User: The target is an FAD/NAD(P)-binding domain-containing protein from the Patescibacteria group, possibly just one domain of it: MLDVAIIGAGAAGLTAALYAKLYQLETICIGDKIGGKLVTAPFIIDYPGIKGISGKDFISTLNAQLTELGVSVMENSVATIAVKEGASTSFTLTTTDQQTYEARAVLLCTGNPNKQSNSRTTRLAKQLNLADKQGLLIINENFMTSRPGIFAAGDCLIYPFSLEQLTTTVASAVQATAYIFEYVKGKHAPIMWGKAAIPRLFVERKSYVIPSGAAEGTCSTDS

The starting binder is a nanobody: QVQLQESGGGLVQAGGSLRLTCALSERTISKYSTGWFRQPPGKEREFVASLTGSSGIEHYTDSVKGRFTISRDNAENTLYLQMNSLKTEDTAVYYCAASRVLAAYRLEKYQYWGQGTQVTVSS

Here is the predicted structure of the unmutated complex.
């Protein structure tokens, strides 16, 4: 039983996969194309803190982070999501090639439907009877859809939660993943900045070190 | 069960070129993380190059960057490694590998391996 299954492997899905692993959630990320549409972006200038980078290089770095942490990211298409009622609600995800996954929560990172009835967002929203406005998913303050246990992040979200910008896409994925942690674990997500013990995860729990660029996340004053 | 078969190895002079080929038994190579690894004489198996699923994002170890090119033919379910400007240090058994999950340069993430093909670069 996974803690969360993330549907979509664009910027939102990959960011959520990163944070889910940092929160030590049992996670899979399943999307049609690792990197999504960001792969074709020729030059990104509007991500604060990065002087300029191609979409391909942005995703290459993110892929390296995910593989370093051992996150399971798979290219596949989720065909159905069945709600399994019981003592607690869970979900069975079935791929188009008949692989099955069970999860306590689902995160939809399926992108803007662009008013297309055959978009992944529209298909899954209809199947799950999710509330939407013009195909964009309606969420509460916890990034939960109208169905308990199903969350959404990125460009599939209703305004103003999505501005179709890389920064808001990444931010919504981080926020949704923190609330998924609370939903599954029954407590607030760890604070990763400041005095949290999480910095030790990158040094003490990593199996290996990236050869160049030196790891900068280590706090020498925390021991 | 995915099966991988390398070919195209051999003896070549330093500065020469060689193209390695890896045939996959599965018909959807683009759904796999694929890569090339090598084992030099007396050393551990090491990363050479990888190709991310359908996005086609390439990774290279520093010592081969600019000299080697990974590519694939989705219709033929075939992975390639074009090796140019070969050096004696490139002498190794070359292995292709595949994974259903994102693997990049991480050897332990690769589930399926070929038998290997010998590349020998003479000075």
């Amino acid at each position: 039983m996974l803690d969360v299954a993330i549907i979509g492997a664009g910027a939102a899905g990959l960011t959520a996969a990163l944070y889910a692993k940092l929160y030590q959630l049992e996670t899979i990320c399943i999307g049609d194309k690792i990197g999504g549409k960001l792969v074709t972006a020729p030059f990104i200038i509007d991500y604060p803190g990065i002087k300029g980078i191609s979409g391909k290089d942005f995703i290459s770095t993110l892929n390296a982070q995910l593989t370093e942490l051992g996150v399971s990211v798979m290219e596949n298409s989720v065909a159905t999501i069945a709600v399994k009622e019981g003592a607690s609600t869970s979900f069975t995800l079935t791929t188009t090639d008949q692989q099955t996954y069970e999860a306590r929560a689902v995160l939809l990172c399926t992108g803007n439907p662009n008013k297309q009835s055959n978009s992944r967002t529209t298909r899954l929203a209809k199947q799950l009877n999710l509330a939407d406005k013009q195909g964009l998913l309606i969420i509460n303050e916890n990034f939960m859809t109208s169905r308990p246990g199903i969350f959404a992040a990125g460009d599939c979200l209703i305004y103003p939660f999505s501005l179709e910008q890389l920064t808001t896409t990444v931010a919504s994925a981080v926020q949704a993943t923190a609330y998924i942690f609370e939903y599954v674990k029954g407590k607030h997500a760890p604070i990763m900045w400041g005095k949290a013990a999480i910095p030790r995860l990158f040094v003490e729990r990593k199996s290996y070190v990236i050869p160049s660029g030196a790891a900068e996340g280590t706090c020498s004053t925390d021991s | 069960q995915v099966q991988l078969q390398e070919s195209g190895g051999g003896l070549v002079q330093a500065g020469g070129s060689l193209r390695l080929t890896c045939a996959l038994s599965e018909r959807t190579i683009s759904k796999y993380s694929t890569g090339w690894f090598r084992q030099p004489p007396g050393k551990e198996r090491e990363f050479v190059a990888s190709l991310t699923g359908s996005s086609g994002i390439e990774h290279y170890t520093d010592s081969v960057k600019g000299r080697f090119t990974i590519s694939r033919d989705n219709a033929e379910n075939t992975l390639y490694l074009q090796m140019n400007s070969l050096k004696t240090e490139d002498t190794a058994v070359y292995y292709c590998a595949a994974s259903r999950v994102l693997a990049a340069y991480r050897l332990e993430k690769y589930q399926y391996w070929g038998q290997g093909t010998q590349v020998t670069v003479s000075s």

Where do they meet?

Reply: The nanobody's CDR2 lies against the target's Lys33–Ile34 loop, Val39, Ile59, Ser60 and Glu75. CDR3 covers the target helix from Asn63 to Glu68 and the strand from Val73 to Glu75, and reaches Asp97. Numbering is sequential along each chain, without an antibody scheme. All structures and binding outcomes here come from a prediction model, not from measurement.

User: With that design as the baseline, what does changing the binder's serine 54 to arginine do?

Reply: Computed binding goes down sharply. Ser54 hydrogen-bonds to the target's Glu75 through both backbone and side chain. Arginine might seem a natural partner for glutamate, but the mutant has no reliable predicted placement. Its long side chain probably cannot reproduce serine's close-range geometry.

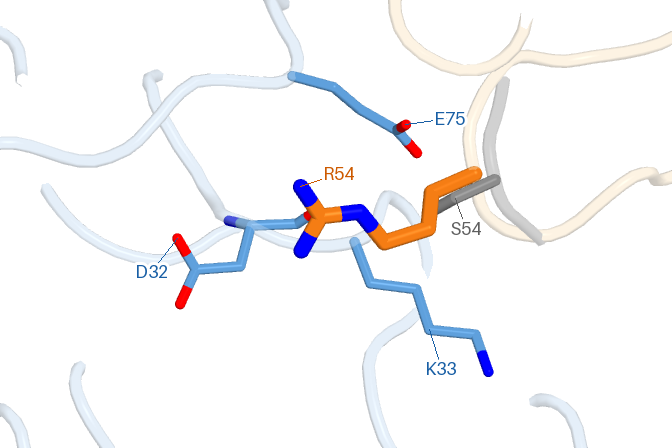
Serine 54 to arginine, overlaid on the earlier pose near target Asp32, Lys33 and Glu75, with the old side chain gray, the new one orange and target residues blue. In every panel, a dashed line is a polar contact in that particular model; some don't hold up in repeat predictions, and the text doesn't count them.

User: What about glycine 53 to proline together with tyrosine 105 to glutamine?

Reply: Computed binding goes up, and this mutant becomes the baseline. In CDR2, Pro53 rests against the target's Glu75, which glycine only grazes, and may also stiffen the loop. In CDR3, Gln105 trades tyrosine's hydrogen bond to target Glu68 for bonds to Thr67 and the Ala64 backbone. The binder's Lys109 gains a bond to the target's Val71 backbone, while its Thr52 leaves Ile34. Neither replacement can be credited alone.

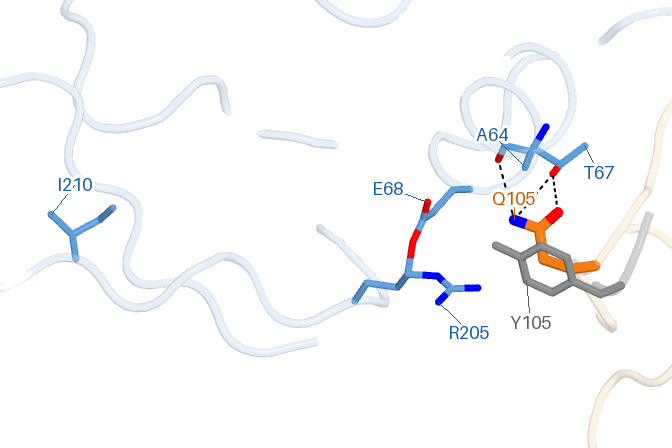
Tyrosine 105 to glutamine, with target Ala64, Thr67 and Glu68.

User: And serine 54 to arginine on this baseline?

Reply: Again, computed binding goes down steeply. Serine's two bonds to the target's Glu75 give way to an uncertain complex, so the neighboring proline does not rescue arginine.

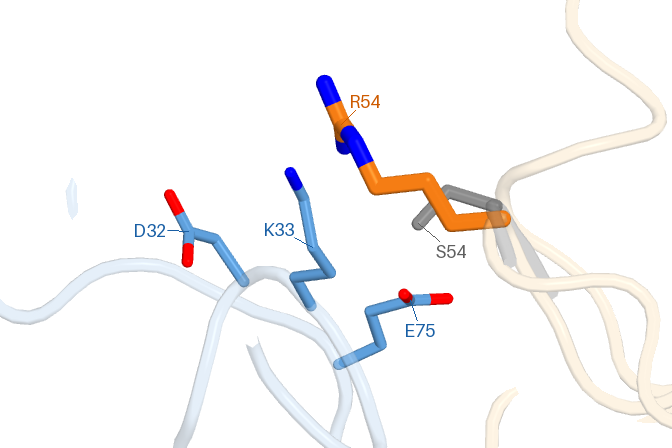
Serine 54 to arginine, beside target Asp32, Lys33 and Glu75.

User: How does isoleucine 57 to arginine fare?

Reply: Computed binding goes down a long way. Ile57, in CDR2, sits against the target's Val39, Ile59 and Ser60, and the mutant cannot be positioned with confidence. A charge probably suits this largely nonpolar patch poorly, especially with the target's Lys56 nearby.

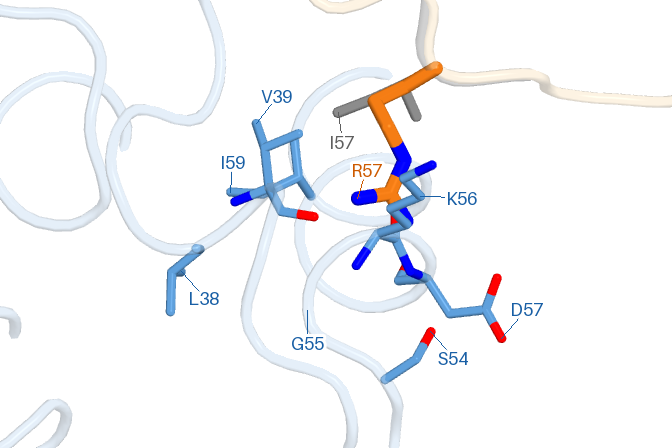
Isoleucine 57 to arginine, overlaid on the earlier pose near target Val39, Lys56 and Ile59.

User: What happens with proline 53 to tyrosine plus leucine 102 to tryptophan?

Reply: The pair sends computed binding far down. Pro53 leans on the target's Glu75, while Leu102 of CDR3 nestles among Ile34, Asn63, Leu66, Thr67 and Val73. No dependable pose emerges with the two aromatic rings. Crowding is plausible, but either replacement could be responsible.

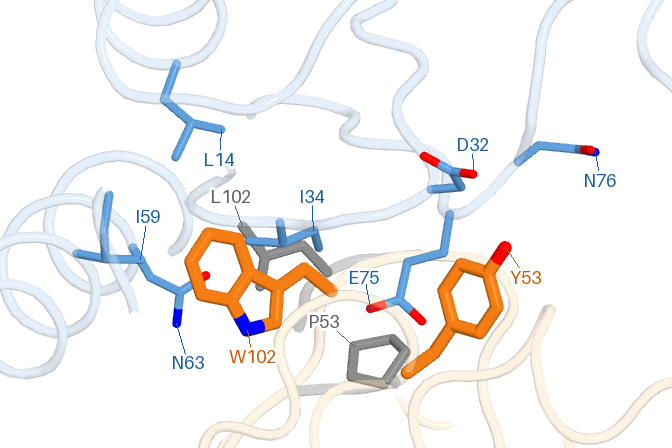
Proline 53 to tyrosine and leucine 102 to tryptophan, with target Ile34, Asn63 and Glu75.

User: And alanine 104 to leucine?

Reply: Computed binding goes up, making this the new baseline. Alanine reaches only the target's Thr67, whereas leucine spans Asn63, Ala64 and Thr67. Covering more of the helix with a nonpolar side chain probably helps. Other contacts shift too: the binder's Gln105 loses target Ala64, Ile57 exchanges Ser60 for Lys56, Arg100 settles against Met74, and Lys109 bonds to the Gly70 backbone.

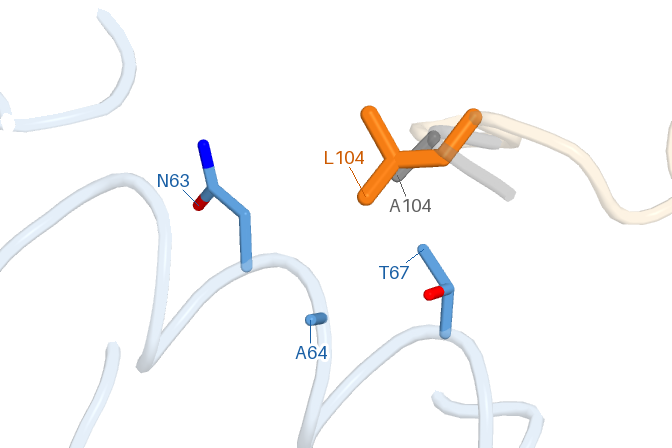
Alanine 104 to leucine, with target Asn63, Ala64 and Thr67.

User: What does serine 54 to alanine do?

Reply: Here computed binding goes down. Alanine keeps the backbone hydrogen bond to the target's Glu75 but lacks the hydroxyl that makes the second bond. Taken with the arginine mutants, this suggests that the position needs a short side chain able to donate a hydrogen bond.

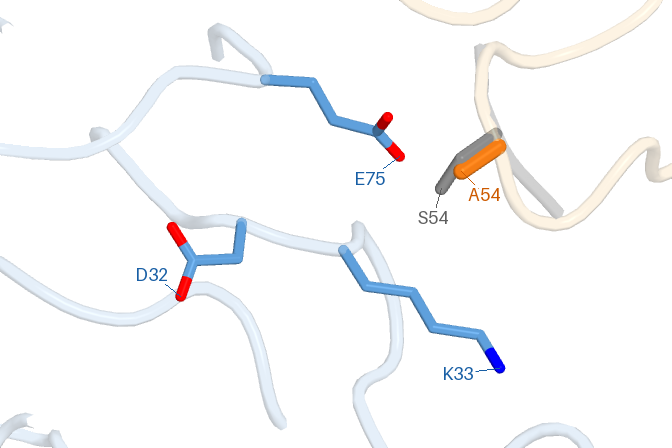
Serine 54 to alanine, near target Asp32, Lys33 and Glu75.

User: How about serine 55 to threonine with leucine 104 to tyrosine?

Reply: Computed binding goes down by a wide margin. Thr55 keeps serine's contact with target Val39 and its bond to the Ile34 backbone, and adds Lys33. Tyr104 covers the same helix residues as leucine and adds a hydrogen bond to Asn63. These contacts do not explain the drop, and the two replacements cannot be separated.

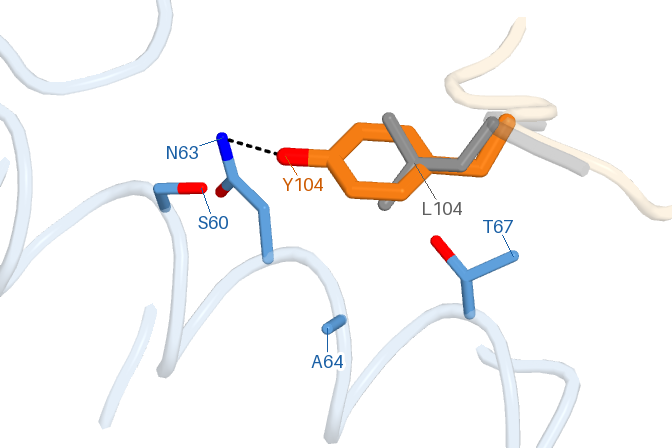
Leucine 104 to tyrosine, with target Ser60, Asn63, Ala64 and Thr67.

User: What comes of arginine 100 to tryptophan?

Reply: With this mutant, computed binding goes down. Arg100, in CDR3, lies against the target's Met74, hydrogen-bonds to the Glu75 backbone and forms a salt bridge with Asp97. Tryptophan retains only the Met74 contact, so the lost polar interactions are the likely cost.

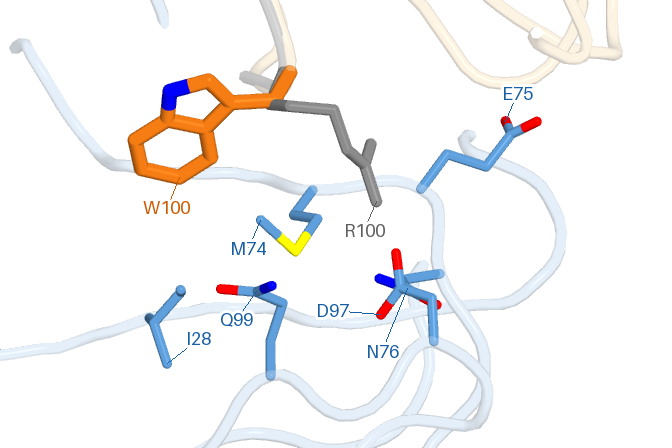
Arginine 100 to tryptophan, with target Met74, Glu75 and Asp97.

User: And serine 30 to histidine along with proline 53 to valine?

Reply: Down goes computed binding, and heavily. Ser30, in CDR1, just brushes the target's Glu75, while Pro53 now touches both Ile34 and Glu75. The mutant's placement is too uncertain to read contacts from. Losing proline's rigidity or adding histidine's bulk could each be the cause.

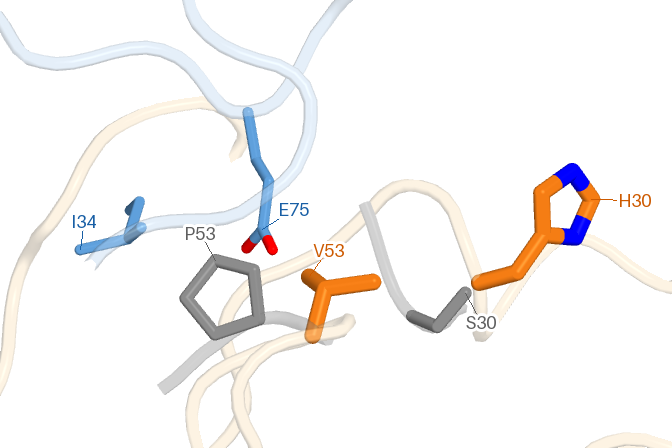
Serine 30 to histidine and proline 53 to valine, near target Ile34 and Glu75.

User: What about arginine 106 to asparagine?

Reply: Computed binding holds about level, so the baseline stays. Arg106, in CDR3, lies on the target's Thr67 and bonds to the backbones of Thr67 and Glu68. Asparagine keeps just the Thr67 bond. Elsewhere, the binder's Val101 and Lys109 pick up target Met74 and Ser72 respectively, while Ser55 loses its bond to Ile34. Arginine's length and charge appear dispensable here.

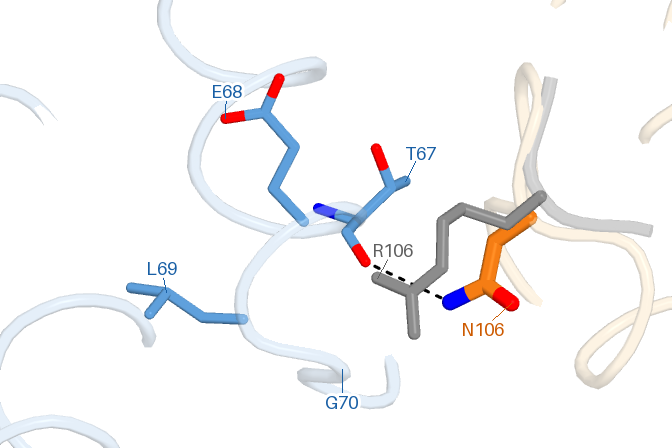
Arginine 106 to asparagine, near target Thr67, Glu68 and Gly70.

User: And arginine 106 to histidine?

Reply: This time computed binding goes up, and the mutant is carried forward. Histidine gives up arginine's backbone bonds and lies against both Thr67 and Glu68 of the target. The binder's Lys109 also moves from Gly70 to Thr67. A compact ring may cover this end of the helix better than either arginine or asparagine.

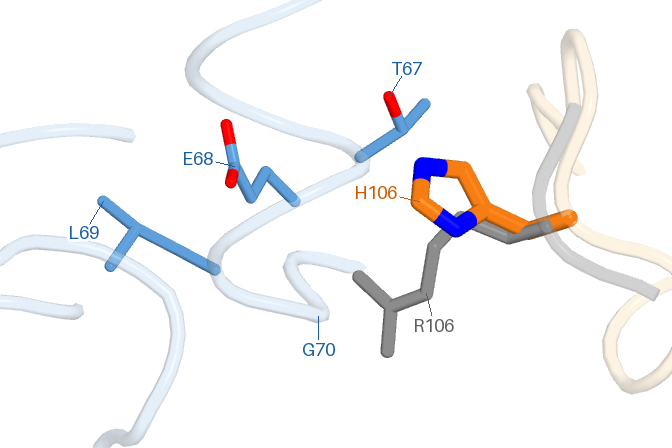
Arginine 106 to histidine, near target Thr67, Glu68 and Gly70.

User: What does isoleucine 57 to leucine do?

Reply: It leaves computed binding essentially unchanged, and the baseline keeps isoleucine. Both side chains touch the target's Lys56 and Ile59. Given the arginine result, nonpolar character seems to matter more than exact branching.

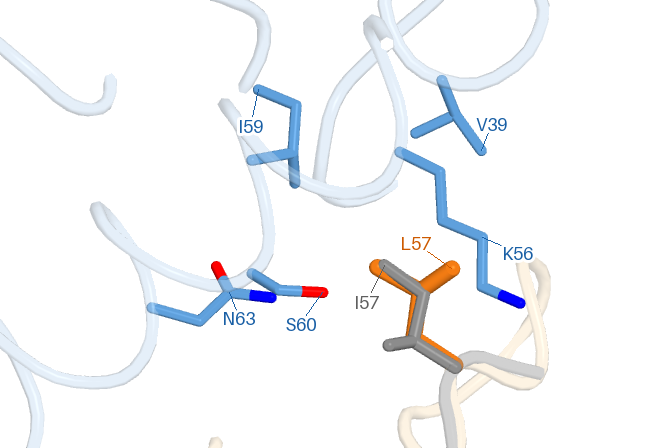
Isoleucine 57 to leucine, with target Val39, Lys56 and Ile59.

User: How does serine 55 to tyrosine fare?

Reply: Computed binding goes up, giving a new baseline. Serine touches the target's Val39 and bonds to the Ile34 backbone. Tyrosine spreads across Lys33, Ile34, Gly36 and Val39 and bonds to the Gly36 backbone instead, while the binder's Ser54 gains contact with Lys33. Glycine leaves the target's backbone exposed, which probably lets the ring lie close while preserving a polar anchor.

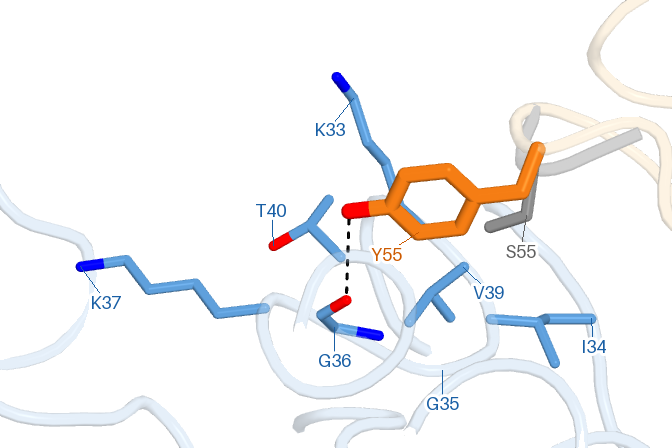
Serine 55 to tyrosine, with target Lys33, Ile34, Gly36 and Val39.

User: And leucine 102 to glycine?

Reply: Computed binding goes down drastically. Leu102 fills the space among the target's Ile34, Asn63, Thr67 and Val73, and pairs backbone to backbone with Val73. Without its side chain, no trustworthy complex is predicted. Glycine probably leaves a nonpolar hollow empty and loosens the loop.

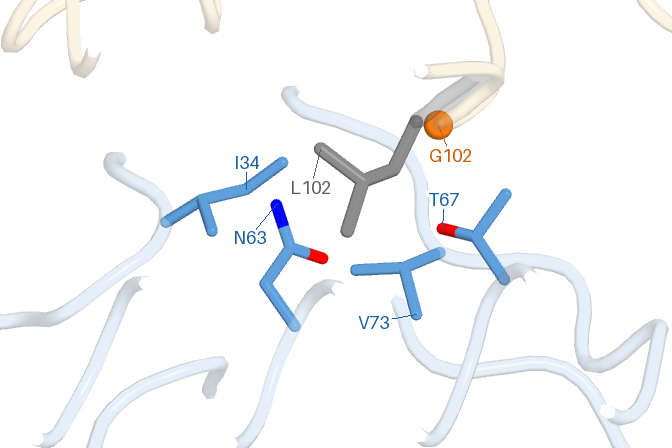
Leucine 102 to glycine, with target Ile34, Asn63, Thr67 and Val73.

User: Which design is best overall?

Reply: The baseline carrying Pro53, Tyr55, Leu104, Gln105 and His106: QVQLQESGGGLVQAGGSLRLTCALSERTISKYSTGWFRQPPGKEREFVASLTPSYGIEHYTDSVKGRFTISRDNAENTLYLQMNSLKTEDTAVYYCAASRVLALQHLEKYQYWGQGTQVTVSS

Its computed binding is far above that of the starting nanobody, though the predicted interface is only moderately confident.

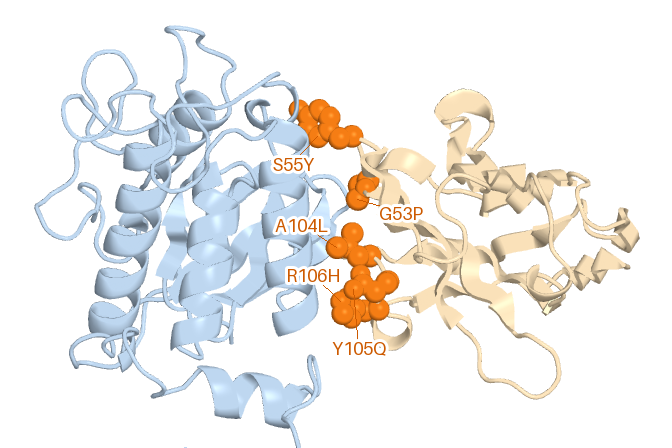
The whole final complex, with the target pale blue, the binder pale orange and side chains that differ from the start as orange spheres.

User: What does this target want from a binder?

Reply: In CDR2, the predictions favor a small hydrogen-bond donor at 54 for the target's Glu75, tyrosine at 55 across the Lys33–Val39 stretch, and isoleucine or leucine at 57. Pro53 fits beside them, although its contribution is never isolated from that of Gln105, which has no clear contact in the final complex.

In CDR3, they favor arginine at 100 for the target's Asp97 and the Glu75 backbone, leucine at 102 between Ile34 and Val73, and leucine at 104 and histidine at 106 along the helix around Thr67.

They disfavor arginine at 54 or 57, removing the hydroxyl at 54, tryptophan at 100 and glycine at 102. Tyrosine or valine at 53, tryptophan at 102 and tyrosine at 104 also warrant caution, though each lowers computed binding in a pair and is never tested alone.